# Mutating a nanobody against an Amanita muscaria DRBM protein

A tryptophan, the only one in the target sequence, lay on a β-strand in the binding site, alongside several threonines and near a helix bearing a histidine and an arginine. The target was a DRBM domain-containing protein from Amanita muscaria, possibly a single domain of it, and the binder was a 125-residue nanobody. Every complex described here was modelled, and every binding outcome was predicted from those models rather than measured.

Target sequence: MSTVGQPPISTAAPKVLLNNRCKGRANIEYETSKRGLDHQPTYTCAVQINGTTWGTGSGASKKDAENAAAAAAVKHGDERGAFNAF

Starting nanobody: QVQLVESGGGVVQPGRSLRLSCAASGSTSSIEAMGWYRQAPGKQRELVASINTRTGYTNYADSVKGRFTISRDNSKNTMYLQMNSLKPEDTAVYYCYADAVVRGYTGGLSLYDYWGQGTQVTVSS

Residues are numbered sequentially along each chain, not by an antibody convention. Each trial mutated the best design so far, called the baseline.

At the start, the nanobody's three binding loops (CDR1, CDR2 and CDR3) met the target's stretch from Asn50 to Trp54. Its framework residues Tyr37 and Trp115 lay against the target's helical Arg80, which also formed salt bridges with Asp99 and Asp113 of CDR3.

## Trial 1: Tyr57→Ile

Tyr57→Ile, in CDR2, was predicted to be neutral, and the baseline stayed. The tyrosine had hydrogen-bonded to and rested against the target's loop residue Asn50, whereas isoleucine only grazed it. Losing that contact at little cost suggested that it was dispensable.

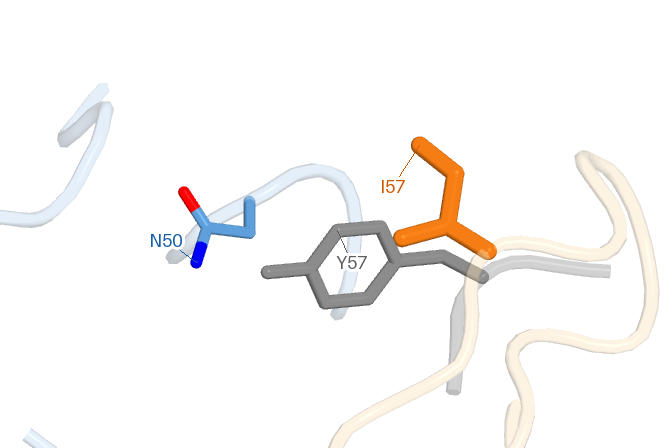
Tyr57→Ile beside the target's Asn50, with the old side chain in gray, the new one in orange and target residues in blue. Throughout, dashed lines are the polar contacts of just the one model drawn; the text follows the consensus of the predictions, so the two can differ.

## Trial 2: Leu109→Phe, Leu111→Phe and Asp113→Tyr

Together, Leu109→Phe, Leu111→Phe and Asp113→Tyr in CDR3 were predicted to be deleterious. Leu109 had brushed the target's Glu31, Ala46 and Thr56, Leu111 had packed against its Trp54, and Asp113 had paired with its Arg80. The variant had no reliable placement on the target. Crowding by the rings or the lost charge might have been responsible, but no mutation could be singled out.

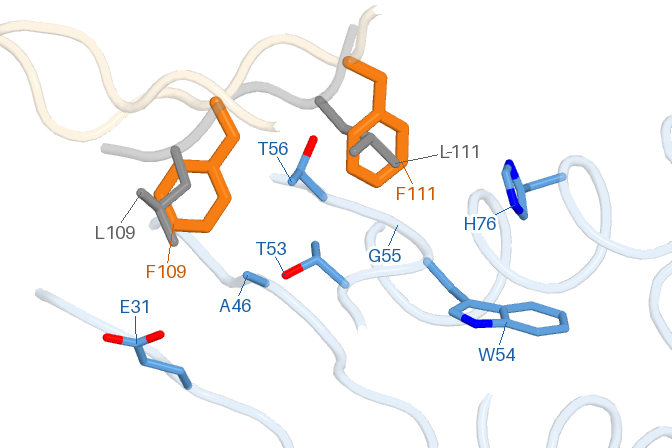
Leu111→Phe and Leu109→Phe with target residues including Ala46, Trp54, Thr56 and His76.

## Trial 3: Asn52→Val, Arg103→Asn and Thr106→Ser

Combining Asn52→Val in CDR2 with Arg103→Asn and Thr106→Ser in CDR3 was predicted to be strongly deleterious, and the binding arrangement became uncertain. The nanobody's Asn52 had hydrogen-bonded to the target's Gly51 backbone and Thr52, which a valine side chain cannot do. Arg103 had made no lasting contact, and Thr106 had only skimmed the target's Arg35. Position 52 was therefore the likeliest cause, though it was not isolated.

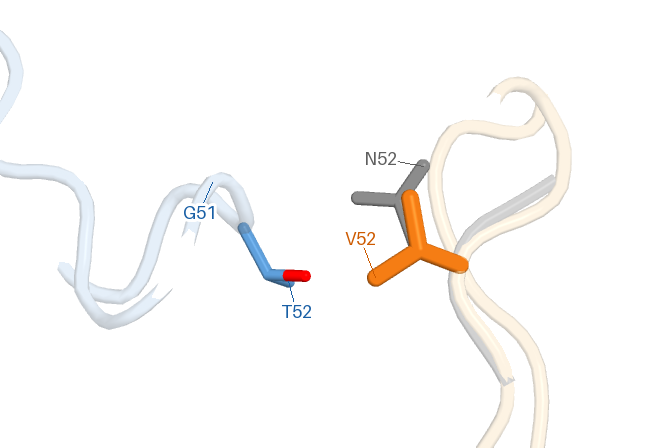
Asn52→Val, overlaid on the baseline pose, beside the target's Gly51 and Thr52.

## Trial 4: Tyr57→Leu, Thr106→Glu and Gly107→Tyr

Tyr57→Leu, Thr106→Glu and Gly107→Tyr were jointly predicted to be deleterious, with no dependable model of the complex. Tyr57 had engaged the target's Asn50, Thr106 had lightly touched its Arg35, and Gly107 had no steady partner. Since isoleucine had been tolerated at 57, the CDR3 mutations were plausible suspects, particularly as replacing glycine restricts a loop's shape.

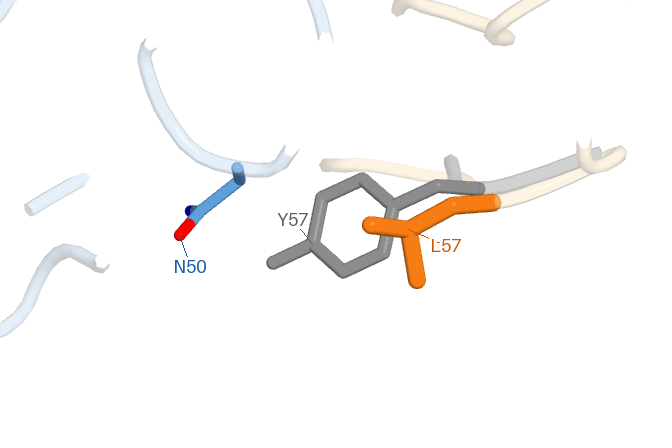
Tyr57→Leu next to the target's Asn50.

## Trial 5: Leu111→Asn

On its own, Leu111→Asn was predicted to be strongly deleterious. Leucine had rested on the target's Trp54, and the asparagine variant could not be placed with confidence. The two side chains are similar in size, so the likely problem was a polar amide facing an aromatic surface better covered by hydrocarbon.

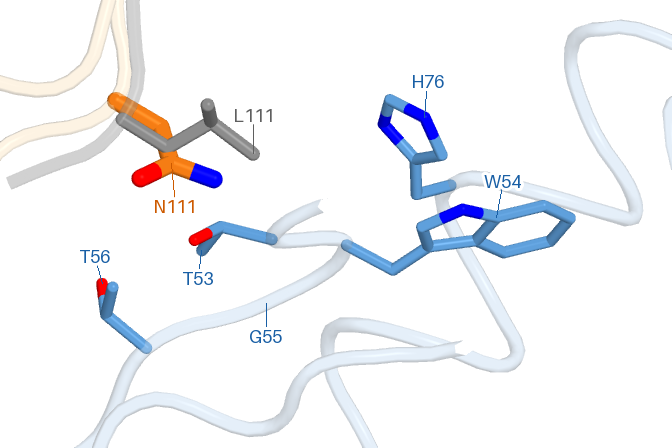
Leu111→Asn, overlaid on the baseline pose, near the target's Thr53, Trp54, Gly55 and His76.

## Trial 6: Leu111→Ala

The prediction for Leu111→Ala was also strongly deleterious, again without a trustworthy pose. Alanine is nonpolar but was probably too short to cover the target's Trp54. With the asparagine result, this suggested that position 111 needed both hydrophobic character and enough reach.

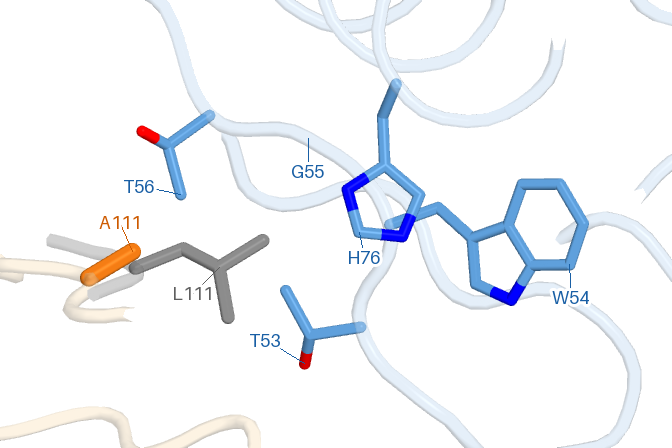
Leu111→Ala, overlaid on the baseline pose, near the target's Trp54, Thr56 and His76.

## Trial 7: Asn59→Phe

Asn59→Phe, in CDR2, was predicted to be deleterious. Asparagine had made only glancing contact with Ala85 and Phe86 at the target's C-terminus, and the variant found no convincing placement. Those neighbours are nonpolar, so the rigid ring may have been the wrong shape for the space.

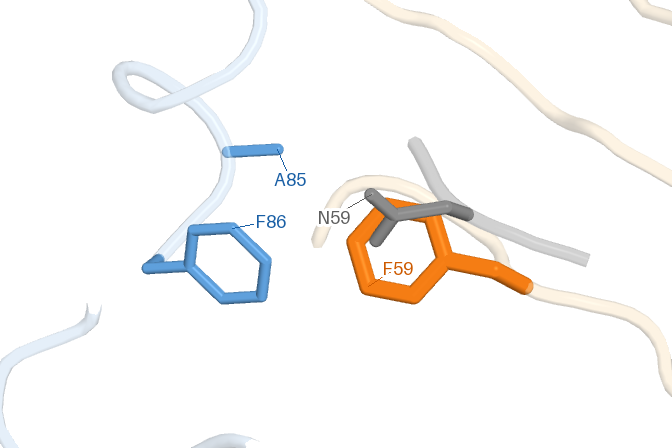
Asn59→Phe beside the target's Ala85 and Phe86.

## Trial 8: Asn59→Met

Asn59→Met was predicted to be strongly beneficial and became the baseline. Where asparagine had skimmed the target's Ala85 and Phe86, methionine packed against both and also reached Trp54. Its flexible, unbranched side chain could plausibly settle into a hydrophobic patch that asparagine left unfilled and phenylalanine fitted poorly.

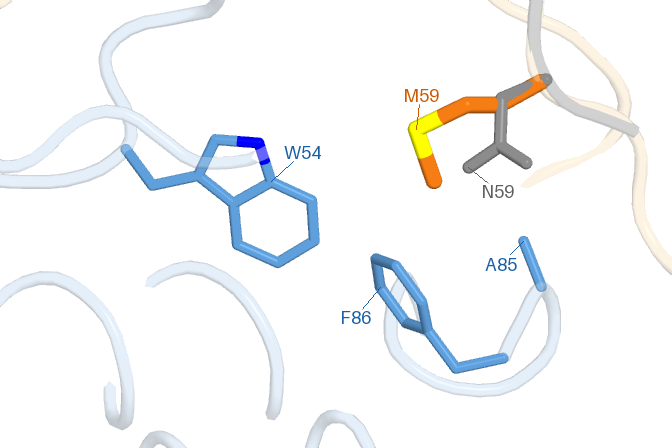
Asn59→Met among the target's Trp54, Ala85 and Phe86.

## Trial 9: Ala100→Leu

In CDR3, Ala100→Leu was predicted to be neutral and was not kept. Neither side chain held a steady contact with the target, so the added hydrophobic surface had no evident partner. A backbone hydrogen bond appeared between the nanobody's Asp62 and the target's Asn84, without a clear gain.

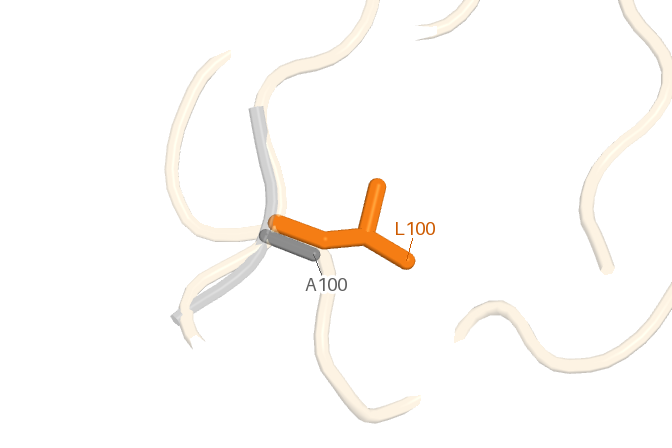
Ala100→Leu, with no target residue close enough to be drawn.

## Trial 10: Glu32→Thr, Arg54→His and Leu111→Phe

Glu32→Thr in CDR1, Arg54→His in CDR2 and Leu111→Phe in CDR3 were together predicted to be strongly deleterious. Glu32 had lain against the target's Thr53, hydrogen-bonding to its side chain and backbone. The nanobody's Arg54 had bonded to the target's Gly51 backbone, and Leu111 had covered the target's Trp54. The variant had no reliable pose. Shorter side chains at 32 and 54 might have missed their partners, but their effects could not be separated from the phenylalanine's.

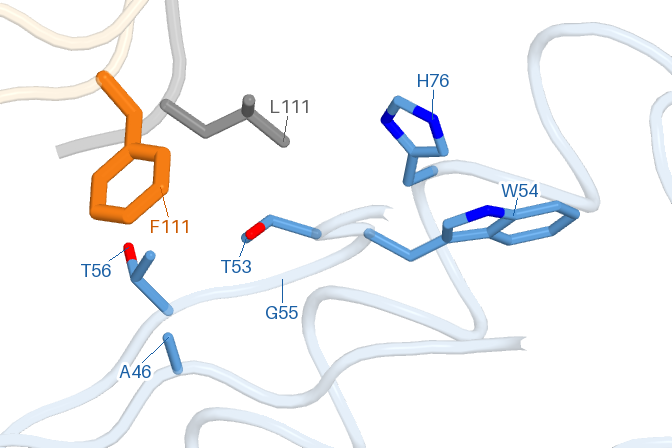
Leu111→Phe, overlaid on the baseline pose, with the target's Ala46, Trp54, Thr56 and His76.

## Trial 11: Asn52→Asp

Asn52→Asp was predicted to be strongly deleterious, leaving the complex poorly defined. Aspartate has nearly the shape of asparagine, but it is charged and its side chain cannot donate a hydrogen bond. The asparagine's bonds to the target's Gly51 backbone and Thr52 therefore probably relied on a donor, which valine had also lacked.

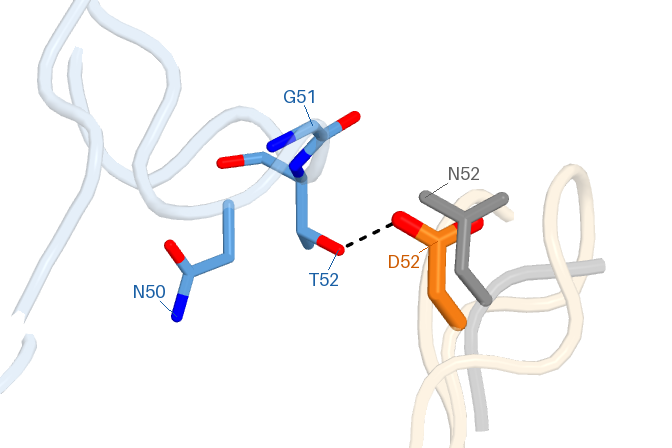
Asn52→Asp beside the target's Asn50, Gly51 and Thr52.

## Trial 12: Gly108→Asp

Gly108→Asp, in CDR3, was predicted to be beneficial and was carried forward. Glycine had grazed the target's Thr44, and aspartate only grazed Thr44 and Ser58. The clearer change was next door, where the nanobody's Leu109 now packed on the target's Thr44 and Thr56. The mutation may have helped by settling the loop against the sheet.

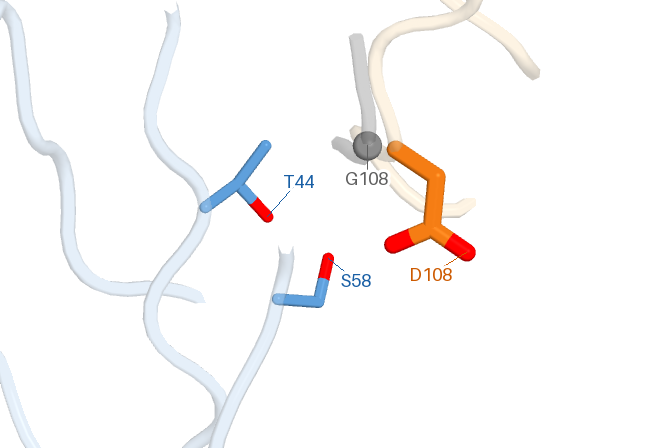
Gly108→Asp near the target's Thr44 and Ser58.

## Trial 13: Asp99→Tyr, Tyr105→Ile and Gly107→Asn

The CDR3 combination Asp99→Tyr, Tyr105→Ile and Gly107→Asn was predicted to be strongly deleterious. Position 99 exchanged its salt bridge with the target's Arg80 for packing on Thr52, Thr53 and His76 and a hydrogen bond to the Thr53 backbone. Position 105 had no steady contact either way, while 107 lost its slight touch on the target's Arg35 and Thr44.

Elsewhere, Met59 gained packing on the target's Ala85, and Leu111 on its Gly55. However, Val101 came away from the target's Thr53, Leu109 left its Thr44, and framework Leu47 lost a backbone bond to its Gly81. The ring may have displaced useful contacts, although the other mutations could have contributed.

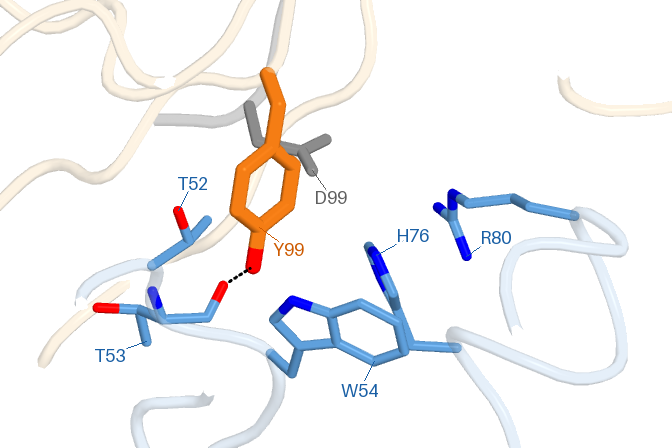
Asp99→Tyr among the target's Thr52, Thr53, Trp54, His76 and Arg80.

## Trial 14: Asp99→Asn, Thr106→Asp and Ser110→Phe

As a set, Asp99→Asn, Thr106→Asp and Ser110→Phe were predicted to be beneficial, and all three entered the baseline. Asn99 hydrogen-bonded to the target's Thr53 backbone instead of pairing with Arg80. Position 106 kept its backbone bond to the target's Arg35, now with a complementary charge nearby. Ser110 had brushed the target's Thr56, whereas Phe110 had no steady contact.

The nanobody's Asp113 also lost its salt bridge, but the target's Arg80 gained a hydrogen bond from Tyr37 and packing from Tyr97, while Leu109 reached the target's Ala46. The salt bridges thus appeared replaceable, though no single mutation could be credited.

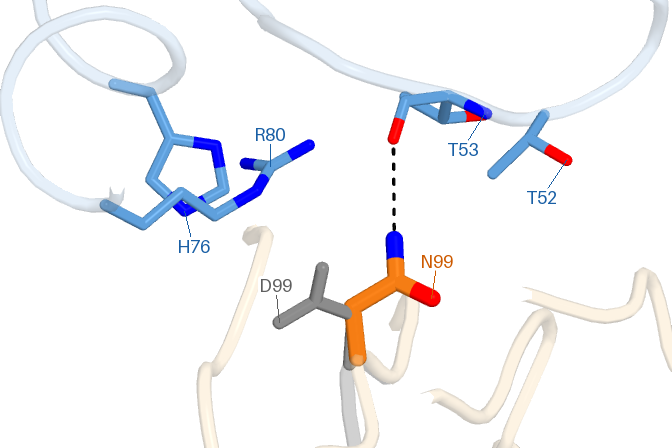
Asp99→Asn with the target's Thr52, Thr53, His76 and Arg80.

## Trial 15: Asn52→Gln, Tyr97→Asn and Leu111→Arg

Asn52→Gln, Tyr97→Asn and Leu111→Arg gave a variant predicted to be strongly deleterious, with no credible pose. Glutamine lengthened the amide that had bonded to the target's Gly51 and Thr52, asparagine removed a ring from its Arg80, and arginine put a charge where leucine had covered its Trp54 and His76. Any of these could have accounted for the loss.

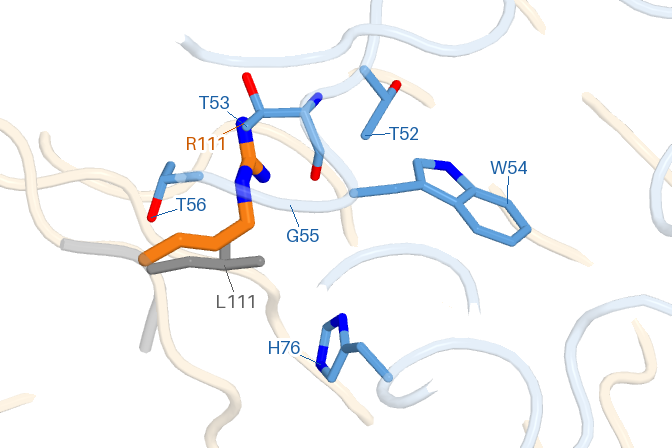
Leu111→Arg, overlaid on the baseline pose, near the target's Thr53, Trp54 and His76.

## Trial 16: Met59→Asn

The reversion Met59→Asn was predicted to be deleterious. Packing on the target's Phe86 gave way to faint contact with Ala85 and Phe86. The target's Arg80 also lost its hydrogen bond with Tyr37 and its packing with Trp115, suggesting that methionine helped seat the framework as well. Met59 stayed.

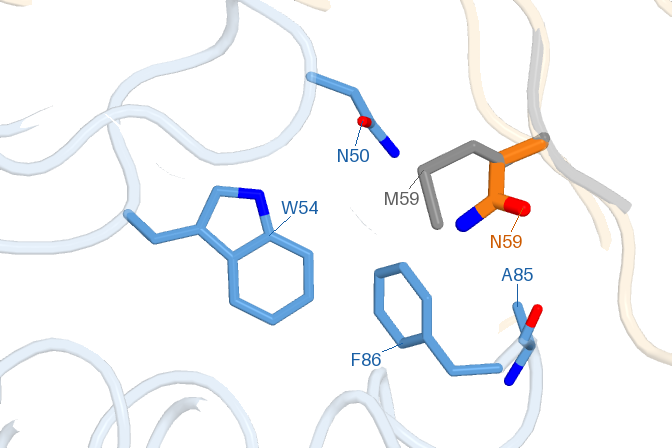
Met59→Asn near the target's Trp54, Ala85 and Phe86.

## Trial 17: Asn99→Tyr

Alone, Asn99→Tyr was predicted to be strongly deleterious. Tyrosine kept the bond to the target's Thr53 backbone and added packing on Thr52, Thr53 and His76, while Met59 gained contact with the target's Ala85. Yet Glu32 stopped packing on the target's Thr52, and Tyr37 lost both its bond to the target's Arg80 and its packing on Ala82. As in trial 13, a bulky ring here seemed to gain local contacts at the expense of the wider fit.

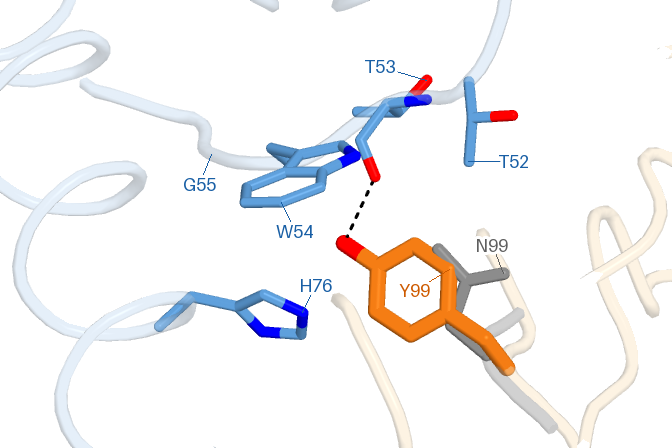
Asn99→Tyr among the target's Thr52, Thr53, Trp54, Gly55 and His76.

## The final design

The best design came from trial 14 and carried Asn59→Met, Asp99→Asn, Thr106→Asp, Gly108→Asp and Ser110→Phe.

Final nanobody: QVQLVESGGGVVQPGRSLRLSCAASGSTSSIEAMGWYRQAPGKQRELVASINTRTGYTMYADSVKGRFTISRDNSKNTMYLQMNSLKPEDTAVYYCYANAVVRGYDGDLFLYDYWGQGTQVTVSS

It was predicted to bind far better than the starting design, with moderate confidence in the interface. In this model, Asp108 formed a salt bridge with the target's Arg35 and a hydrogen bond with its Ser58, and Asp113 engaged the target's His76.

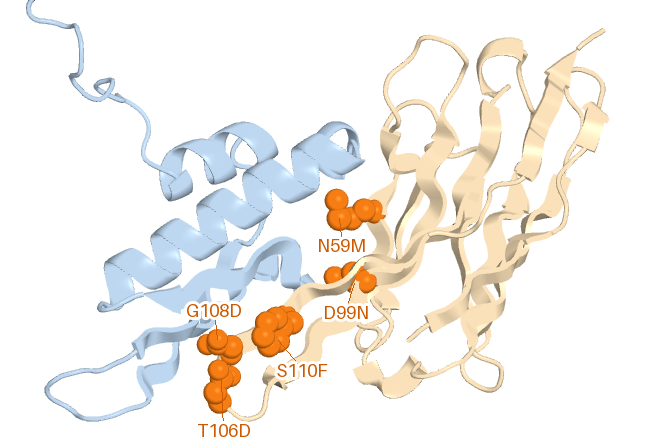
The whole final complex, with the target in pale blue, the nanobody in pale orange and side chains that differ from the start as orange spheres.

## What this target wants from a binder

The predictions favored fitted hydrophobic side chains around the target's Trp54 and Phe86: leucine at nanobody position 111 and flexible methionine at 59. Along the target's Gly51 to Thr53, they favored compact amides, with the clearest evidence for Asn52 and support for Asn99 over tyrosine. Aspartate at 108 was favored near the target's Arg35 and Ser58, beside Leu109 lying on the sheet. The best model also kept Glu32 against the target's Thr53 and surrounded its Arg80 with the aromatic Tyr37, Tyr97 and Trp115, although none of these was tested alone.

The predictions disfavored a small or polar residue at 111, loss of the hydrogen-bond donor at 52, and bulky rings at 59 or 99. Added contact was favored only when the rest of the interface stayed seated.